# A nanobody against a Cupriavidus universal stress protein

The surface this nanobody covers on a universal stress protein from Cupriavidus is formed mainly by a strand, an acidic loop and the helix that follows them. It combines nonpolar side chains with charged neighbours.

Target sequence: MFKTILVAIDGSRSAERALDQAIDIARAMQSRIEVLHITVDPDFLFDTSVLAPMEIRNRMIERGKKVLNVADERLRAAGVTHRATLLEESATPGQVPSVICMHADATNADLIVMGTHGLRGIRRLVLGSAAEGVIRQTAKPVLLVKSELPE

Starting nanobody: QVQLQESGGGLVQAGDSLRLSCTTSGSFFRYFTFGWFRQAPGEEREFGASIGSHGSTKYADSVKGRFTISRDNAKNTVYLQMNSLKAEDTAVYYCAARLGRITTRPDKYDYWGQGTQVTVSS

All structures and binding outcomes here are computed, and would take experiments to confirm. Numbering is sequential along each chain rather than by an antibody scheme.

At the start, the binder's Val2, Phe28, Phe32 and Leu99 gather around target Met102 on the helix. Of the nanobody's three binding loops, CDR1 and CDR2 reach target Glu89 in the acidic loop, while CDR3 approaches target Arg83 on the strand. Each step alters the running best and is compared with it.

## Side chains of CDR1 and CDR3

Does changing Asp110 to Asn make the nanobody bind the target better? No, it is predicted to bind worse. Asp110, in CDR3, forms a salt bridge with target Arg83. Asparagine has a similar shape but no charge, so the loss of that pairing is a plausible cause, although the variant cannot be placed reliably on the target. The starting design remains the running best.

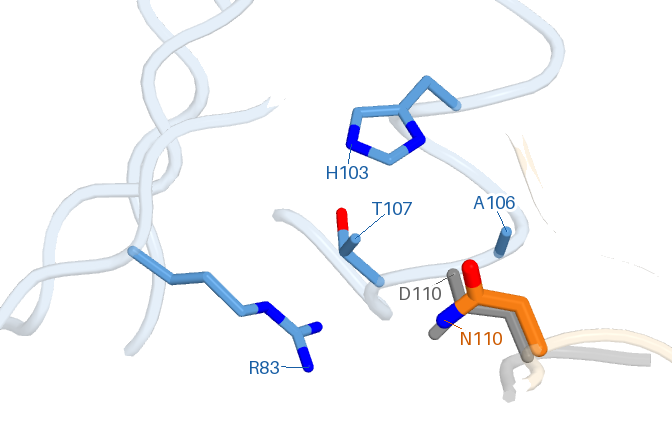
Binder Asp110 to Asn, with the old side chain in gray, the new one in orange, and target Arg83, His103, Ala106 and Thr107 in blue. These views use one predicted model apiece and draw its polar contacts as dashes; the text goes by what most predictions agree on, which may be fewer bonds.

Suppose Arg30 to Met is introduced into the binder: what happens to binding? It is predicted to weaken. Arg30, in CDR1, makes a salt bridge with target Glu89 and hydrogen bonds to Gln95 and the backbone of Ser90. The variant's position is uncertain, but methionine is long without being charged or donating side-chain hydrogen bonds, so it probably suits this polar site poorly. Arg30 stays.

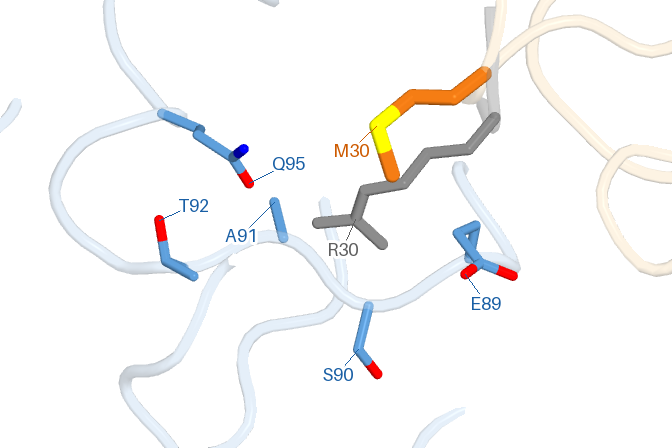
Binder Arg30 to Met, beside target Glu89, Ser90 and Gln95.

If we swap in Ser56 to Asp together with Leu99 to Phe, does the binder hold on any differently? Yes, its predicted hold is far weaker. Ser56, in CDR2, has no lasting target contact, while Leu99, in CDR3, nestles against target Leu87, Met102 and His103. A phenyl ring may be too bulky there, but no dependable arrangement emerges, and the effects of the substitutions cannot be separated. Neither is kept.

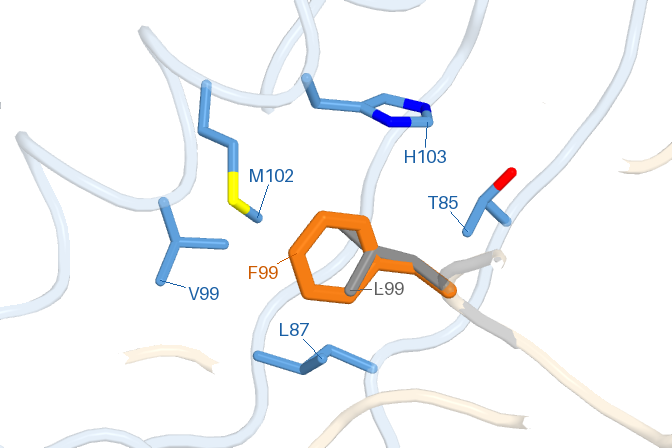
Binder Leu99 to Phe, overlaid on the earlier design's pose, near target Leu87, Met102 and His103.

Is there any binding penalty or bonus from Tyr31 to Ile? A penalty is predicted. The binder's Tyr31, in CDR1, lies against target Leu87, Glu89, Ala91, Gln95 and Val99, and hydrogen bonds to Gln95. A shorter, branched isoleucine probably cannot cover that patch as a flat ring does, though its own contacts are too uncertain to describe. The substitution is dropped.

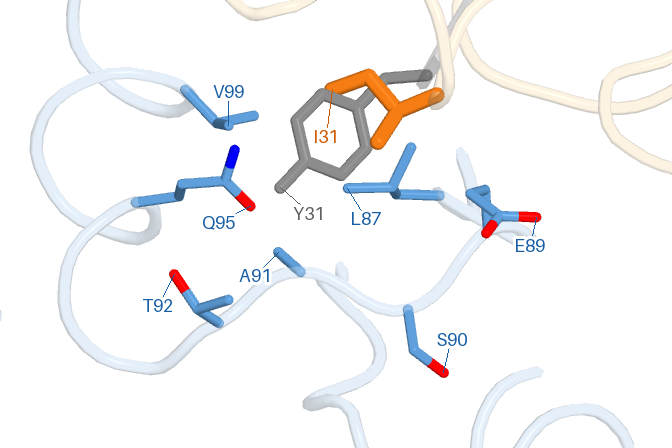
Binder Tyr31 to Ile, among target Leu87, Glu89, Ala91, Gln95 and Val99.

## The length of CDR3 and the neighbouring CDR1 site

Do Arg105 to Gly and Lys108 to Glu, made together in CDR3, help the nanobody bind? Yes, predicted binding goes up greatly. Position 105 has no stable target contact before or after. Lys108 only grazes target Arg83, whereas Glu108 forms a salt bridge and a backbone hydrogen bond with it. Elsewhere, binder Tyr111 gains contact with target Met102, and binder Arg101 loses both its salt bridge to target Glu88 and its closeness to the like-charged Lys65.

Reversing the charge near target Arg83 plausibly helps, and glycine may let the loop settle differently, but neither substitution can take the credit alone. Both enter the running best.

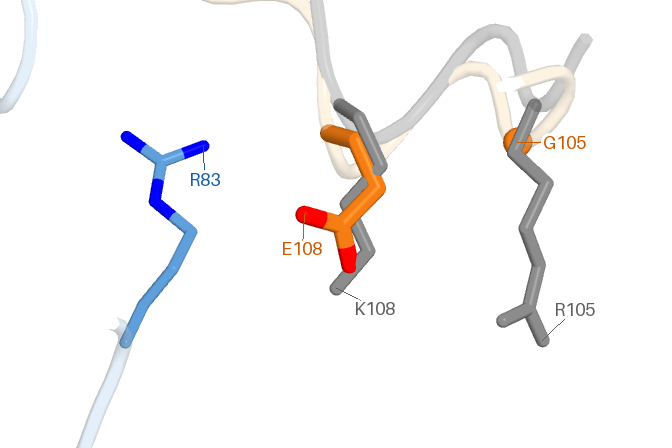
Binder Arg105 to Gly and Lys108 to Glu, with target Arg83.

Suppose the binder now receives Tyr31 to Phe: how does binding respond? It is predicted to improve. Removing the hydroxyl ends the hydrogen bond to target Gln95, yet the ring rests against that residue and still meets Leu87, Glu89, Ala91 and Val99. This suggests that the patch values the nonpolar ring more than the polar tip. The gain comes even though binder Glu108 loses its salt bridge to target Arg83. Phe31 is carried forward.

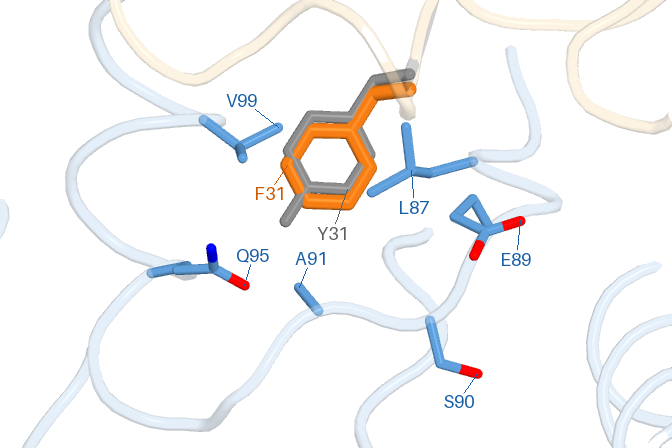
Binder Tyr31 to Phe, among target Leu87, Glu89, Ala91, Gln95 and Val99.

If we swap in the Gly100 to Val variant, does the binder's hold change? Yes, it is predicted to loosen greatly. Gly100, in CDR3, just brushes target Thr85 and Leu86. Valine adds a hydrogen bond between its backbone and that of target Leu86, and leans on Glu88, while binder Ile102 reaches target Lys65 and Leu86.

However, binder His54 stops packing against target Glu89, and binder Glu108 loses its hydrogen bond to target Arg83, beside which binder Arg101 replaces Arg98. The loop seems to rearrange at a cost that the new contacts do not repay. Gly100 stays.

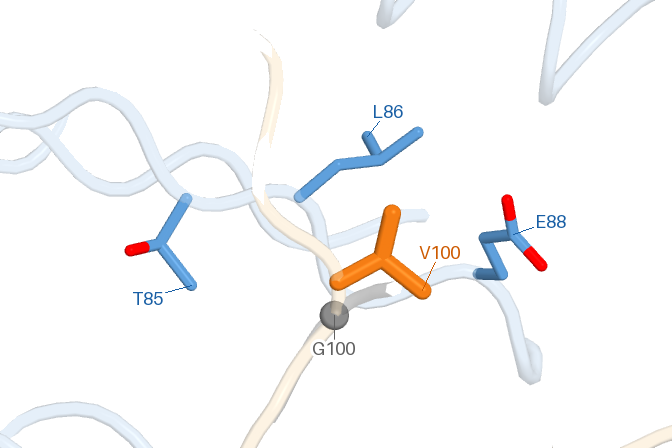
Binder Gly100 to Val, beside target Thr85, Leu86 and Glu88.

Does Tyr111 to Val bring a binding penalty or a bonus? The prediction is a bonus. Tyr111, at the end of the binder's CDR3, hydrogen bonds to the backbone of target Met102 and rests on Ala106. Valine only skims Ala106, and binder Asp110 now settles against that residue. The smaller side chain may give its neighbour room, though the contacts alone do not clearly explain the gain. Val111 joins the running best.

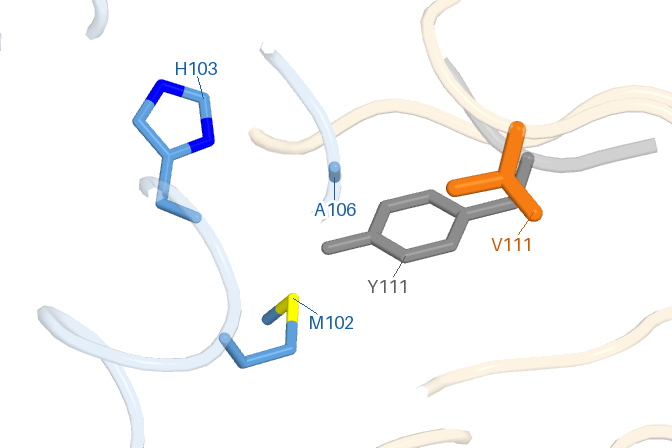
Binder Tyr111 to Val, near target Met102, His103 and Ala106.

## The charged rim

Does pairing Arg30 to Tyr with Asp110 to Gly make the nanobody bind better? No, it is predicted to bind far worse. The pair removes the side chains that form salt bridges with target Glu89 and Arg83, and the variant has no trustworthy placement. Losing charged anchors in both CDR1 and CDR3 could explain the large drop, but the share of each is unknown. Both substitutions are discarded.

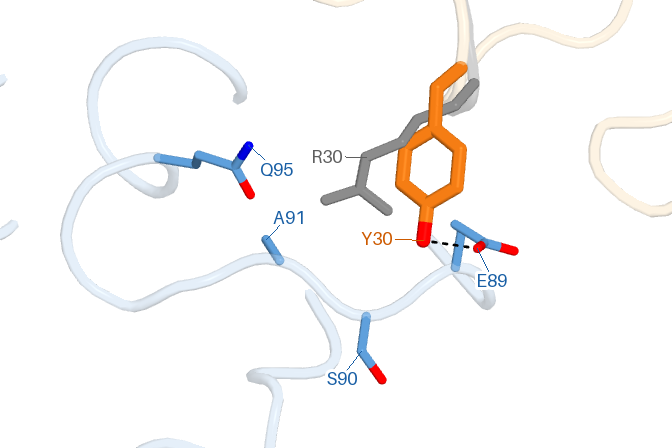
Binder Arg30 to Tyr, beside target Glu89, Ser90, Ala91 and Gln95.

Suppose Arg101 to Gln is introduced into CDR3: what becomes of binding? Little change is expected. By now the binder's Arg101 makes only glancing contact with target Glu88. Glutamine hydrogen bonds to the backbone of target Ala84, and binder Arg98 gains a hydrogen bond to target Thr85. Such bonds may do little more than replace bonds to water. The running best keeps Arg101.

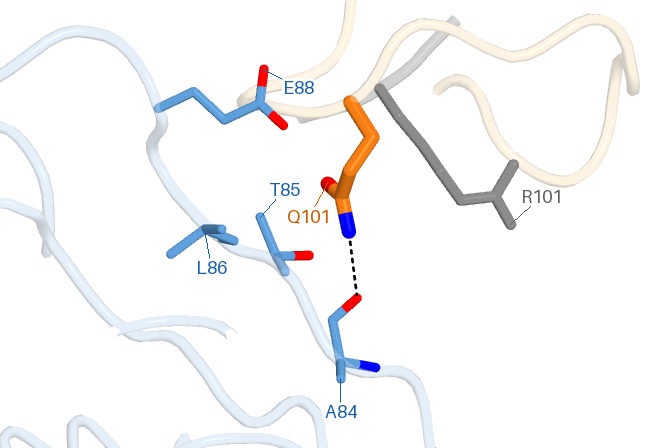
Binder Arg101 to Gln, with target Ala84, Thr85, Leu86 and Glu88.

If we swap in Asp110 to Leu, does the binder grip the target any differently? Yes, its modelled grip weakens. Leucine keeps the contact with target Ala106 but cannot form the salt bridge to Arg83. Binder Glu108 also loses its hydrogen bond to that arginine, and binder Arg98 no longer lies close to it. Together with the asparagine result, this points to a need for negative charge at position 110. Asp110 stays.

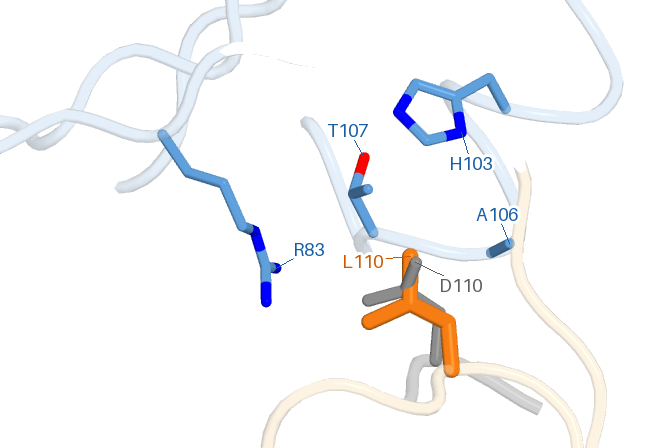
Binder Asp110 to Leu, near target Arg83, His103, Ala106 and Thr107.

## Where the target's strand meets its acidic loop

Is there any penalty or bonus from Phe31 to His? A large binding penalty is predicted. Histidine still touches target Leu87 and Glu89 and adds a hydrogen bond to the Glu89 backbone, but it gives up phenylalanine's contacts with Ala91, Gln95 and Val99. Binder Arg30 also loses its bond to the backbone of target Ser90. A smaller, more polar ring apparently covers too little of the patch, and Phe31 is retained.

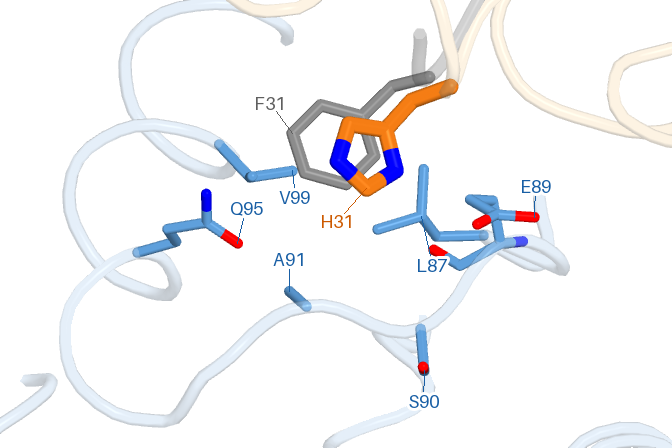
Binder Phe31 to His, among target Leu87, Glu89, Ala91, Gln95 and Val99.

Does Gly100 to Asn make the nanobody bind better? No, predicted binding goes down. In place of glycine's light touch on target Thr85 and Leu86, asparagine lies against Leu87 and Glu88 and hydrogen bonds to the Glu88 backbone. Binder Arg98 and Leu99 gain contacts with target Thr85, as does binder Val111 with target Ala106. Yet packing is lost between binder Phe31 and target Gln95, and between binder His54 and target Glu89. A side chain here may disturb the fit of the other loops. Glycine remains.

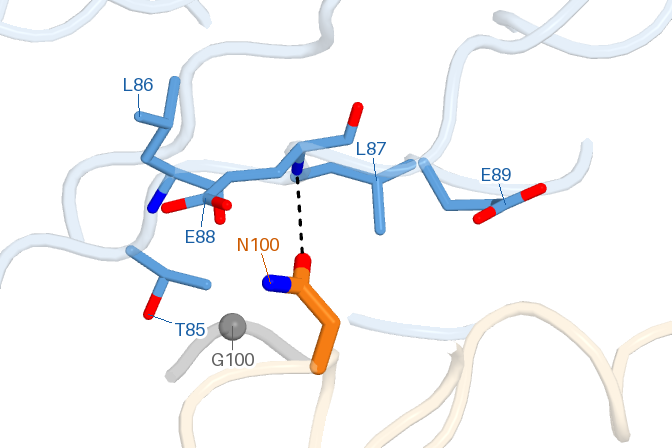
Binder Gly100 to Asn, along target Thr85, Leu86, Leu87, Glu88 and Glu89.

Suppose His54 to Arg is introduced into CDR2: what happens to binding? It is predicted to stay about the same. The binder's His54 touches and hydrogen bonds to target Arg57 and Glu89. Arginine instead forms a salt bridge with target Glu88 while bringing its positive charge close to Arg57. The gains and losses seem to cancel, and His54 is kept.

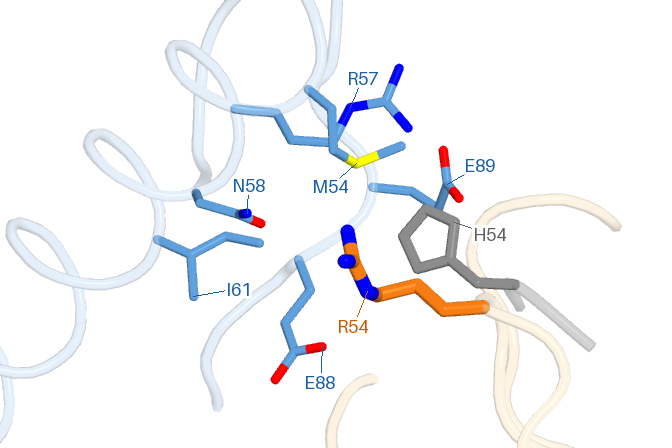
Binder His54 to Arg, near target Arg57, Glu88 and Glu89.

If we swap in Gly100 to Thr, does the binder hold on any differently? Yes, its computed hold is far weaker. Threonine trades glycine's faint contacts for a hydrogen bond to the backbone of target Leu86, and binder His54 again loses its packing against target Glu89. Valine and threonine, the costliest replacements here, both branch next to the backbone. This suggests that the loop needs glycine's small size or flexibility. The running best is unchanged.

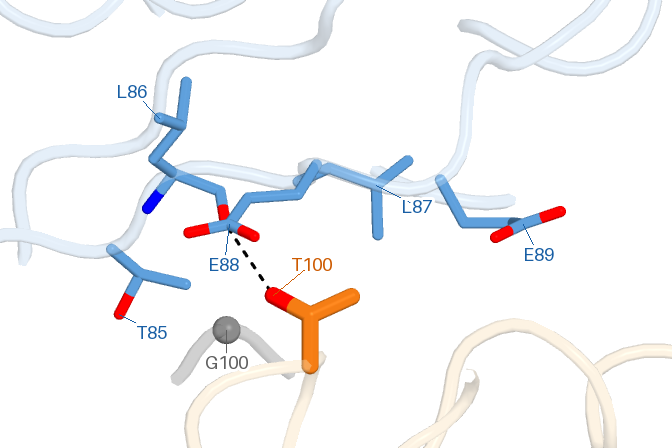
Binder Gly100 to Thr, beside target Thr85, Leu86, Glu88 and Glu89.

Does Leu99 to His carry any binding penalty or bonus? It carries a predicted penalty. Like leucine, histidine sits against target Leu87, Met102 and His103. It adds a hydrogen bond to His103, while binder Val111 gains contact with target Ala106. These contacts do not explain the decline, but burying a polar ring in a largely nonpolar site may be costly. Leu99 stays.

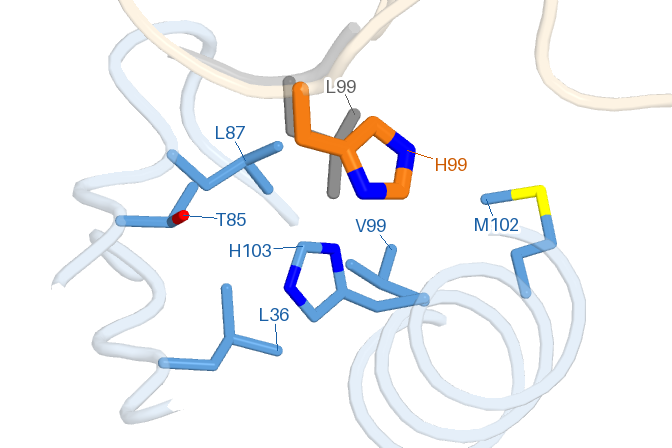
Binder Leu99 to His, among target Leu87, Val99, Met102 and His103.

## The whole interface

The best design overall carries Tyr31 to Phe, Arg105 to Gly, Lys108 to Glu and Tyr111 to Val. It is predicted to bind far better than the starting nanobody, and its interface is modelled with confidence.

Final nanobody: QVQLQESGGGLVQAGDSLRLSCTTSGSFFRFFTFGWFRQAPGEEREFGASIGSHGSTKYADSVKGRFTISRDNAKNTVYLQMNSLKAEDTAVYYCAARLGRITTGPDEYDVWGQGTQVTVSS

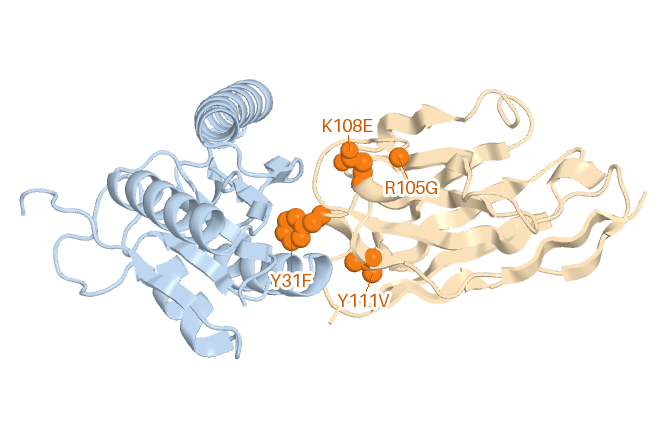
The final complex, with the target in pale blue, the binder in pale orange and the side chains that differ from the start as orange spheres.

The predictions favor a nonpolar centre, with binder Val2, Phe28, Phe32 and Leu99 around target Met102, although only Leu99 among these is varied. Beside them, position 31 does best with a broad, nonpolar ring spanning target Leu87, Ala91 and Val99.

At the rim, they favor complementary charges: binder Arg30 against target Glu89, and binder Asp110 against target Arg83. In CDR3, Gly105 and Glu108 are favored as a pair, and valine is preferred to tyrosine at 111. Binder positions 54 and 101 each tolerate the one alternative tried.

The changes to avoid are a side chain at binder position 100, a polar ring at 99, a smaller side chain at 31, and loss of charge at 30 or 110. On this surface, an added hydrogen bond is not enough to improve predicted binding when it comes at the expense of loop fit or nonpolar packing.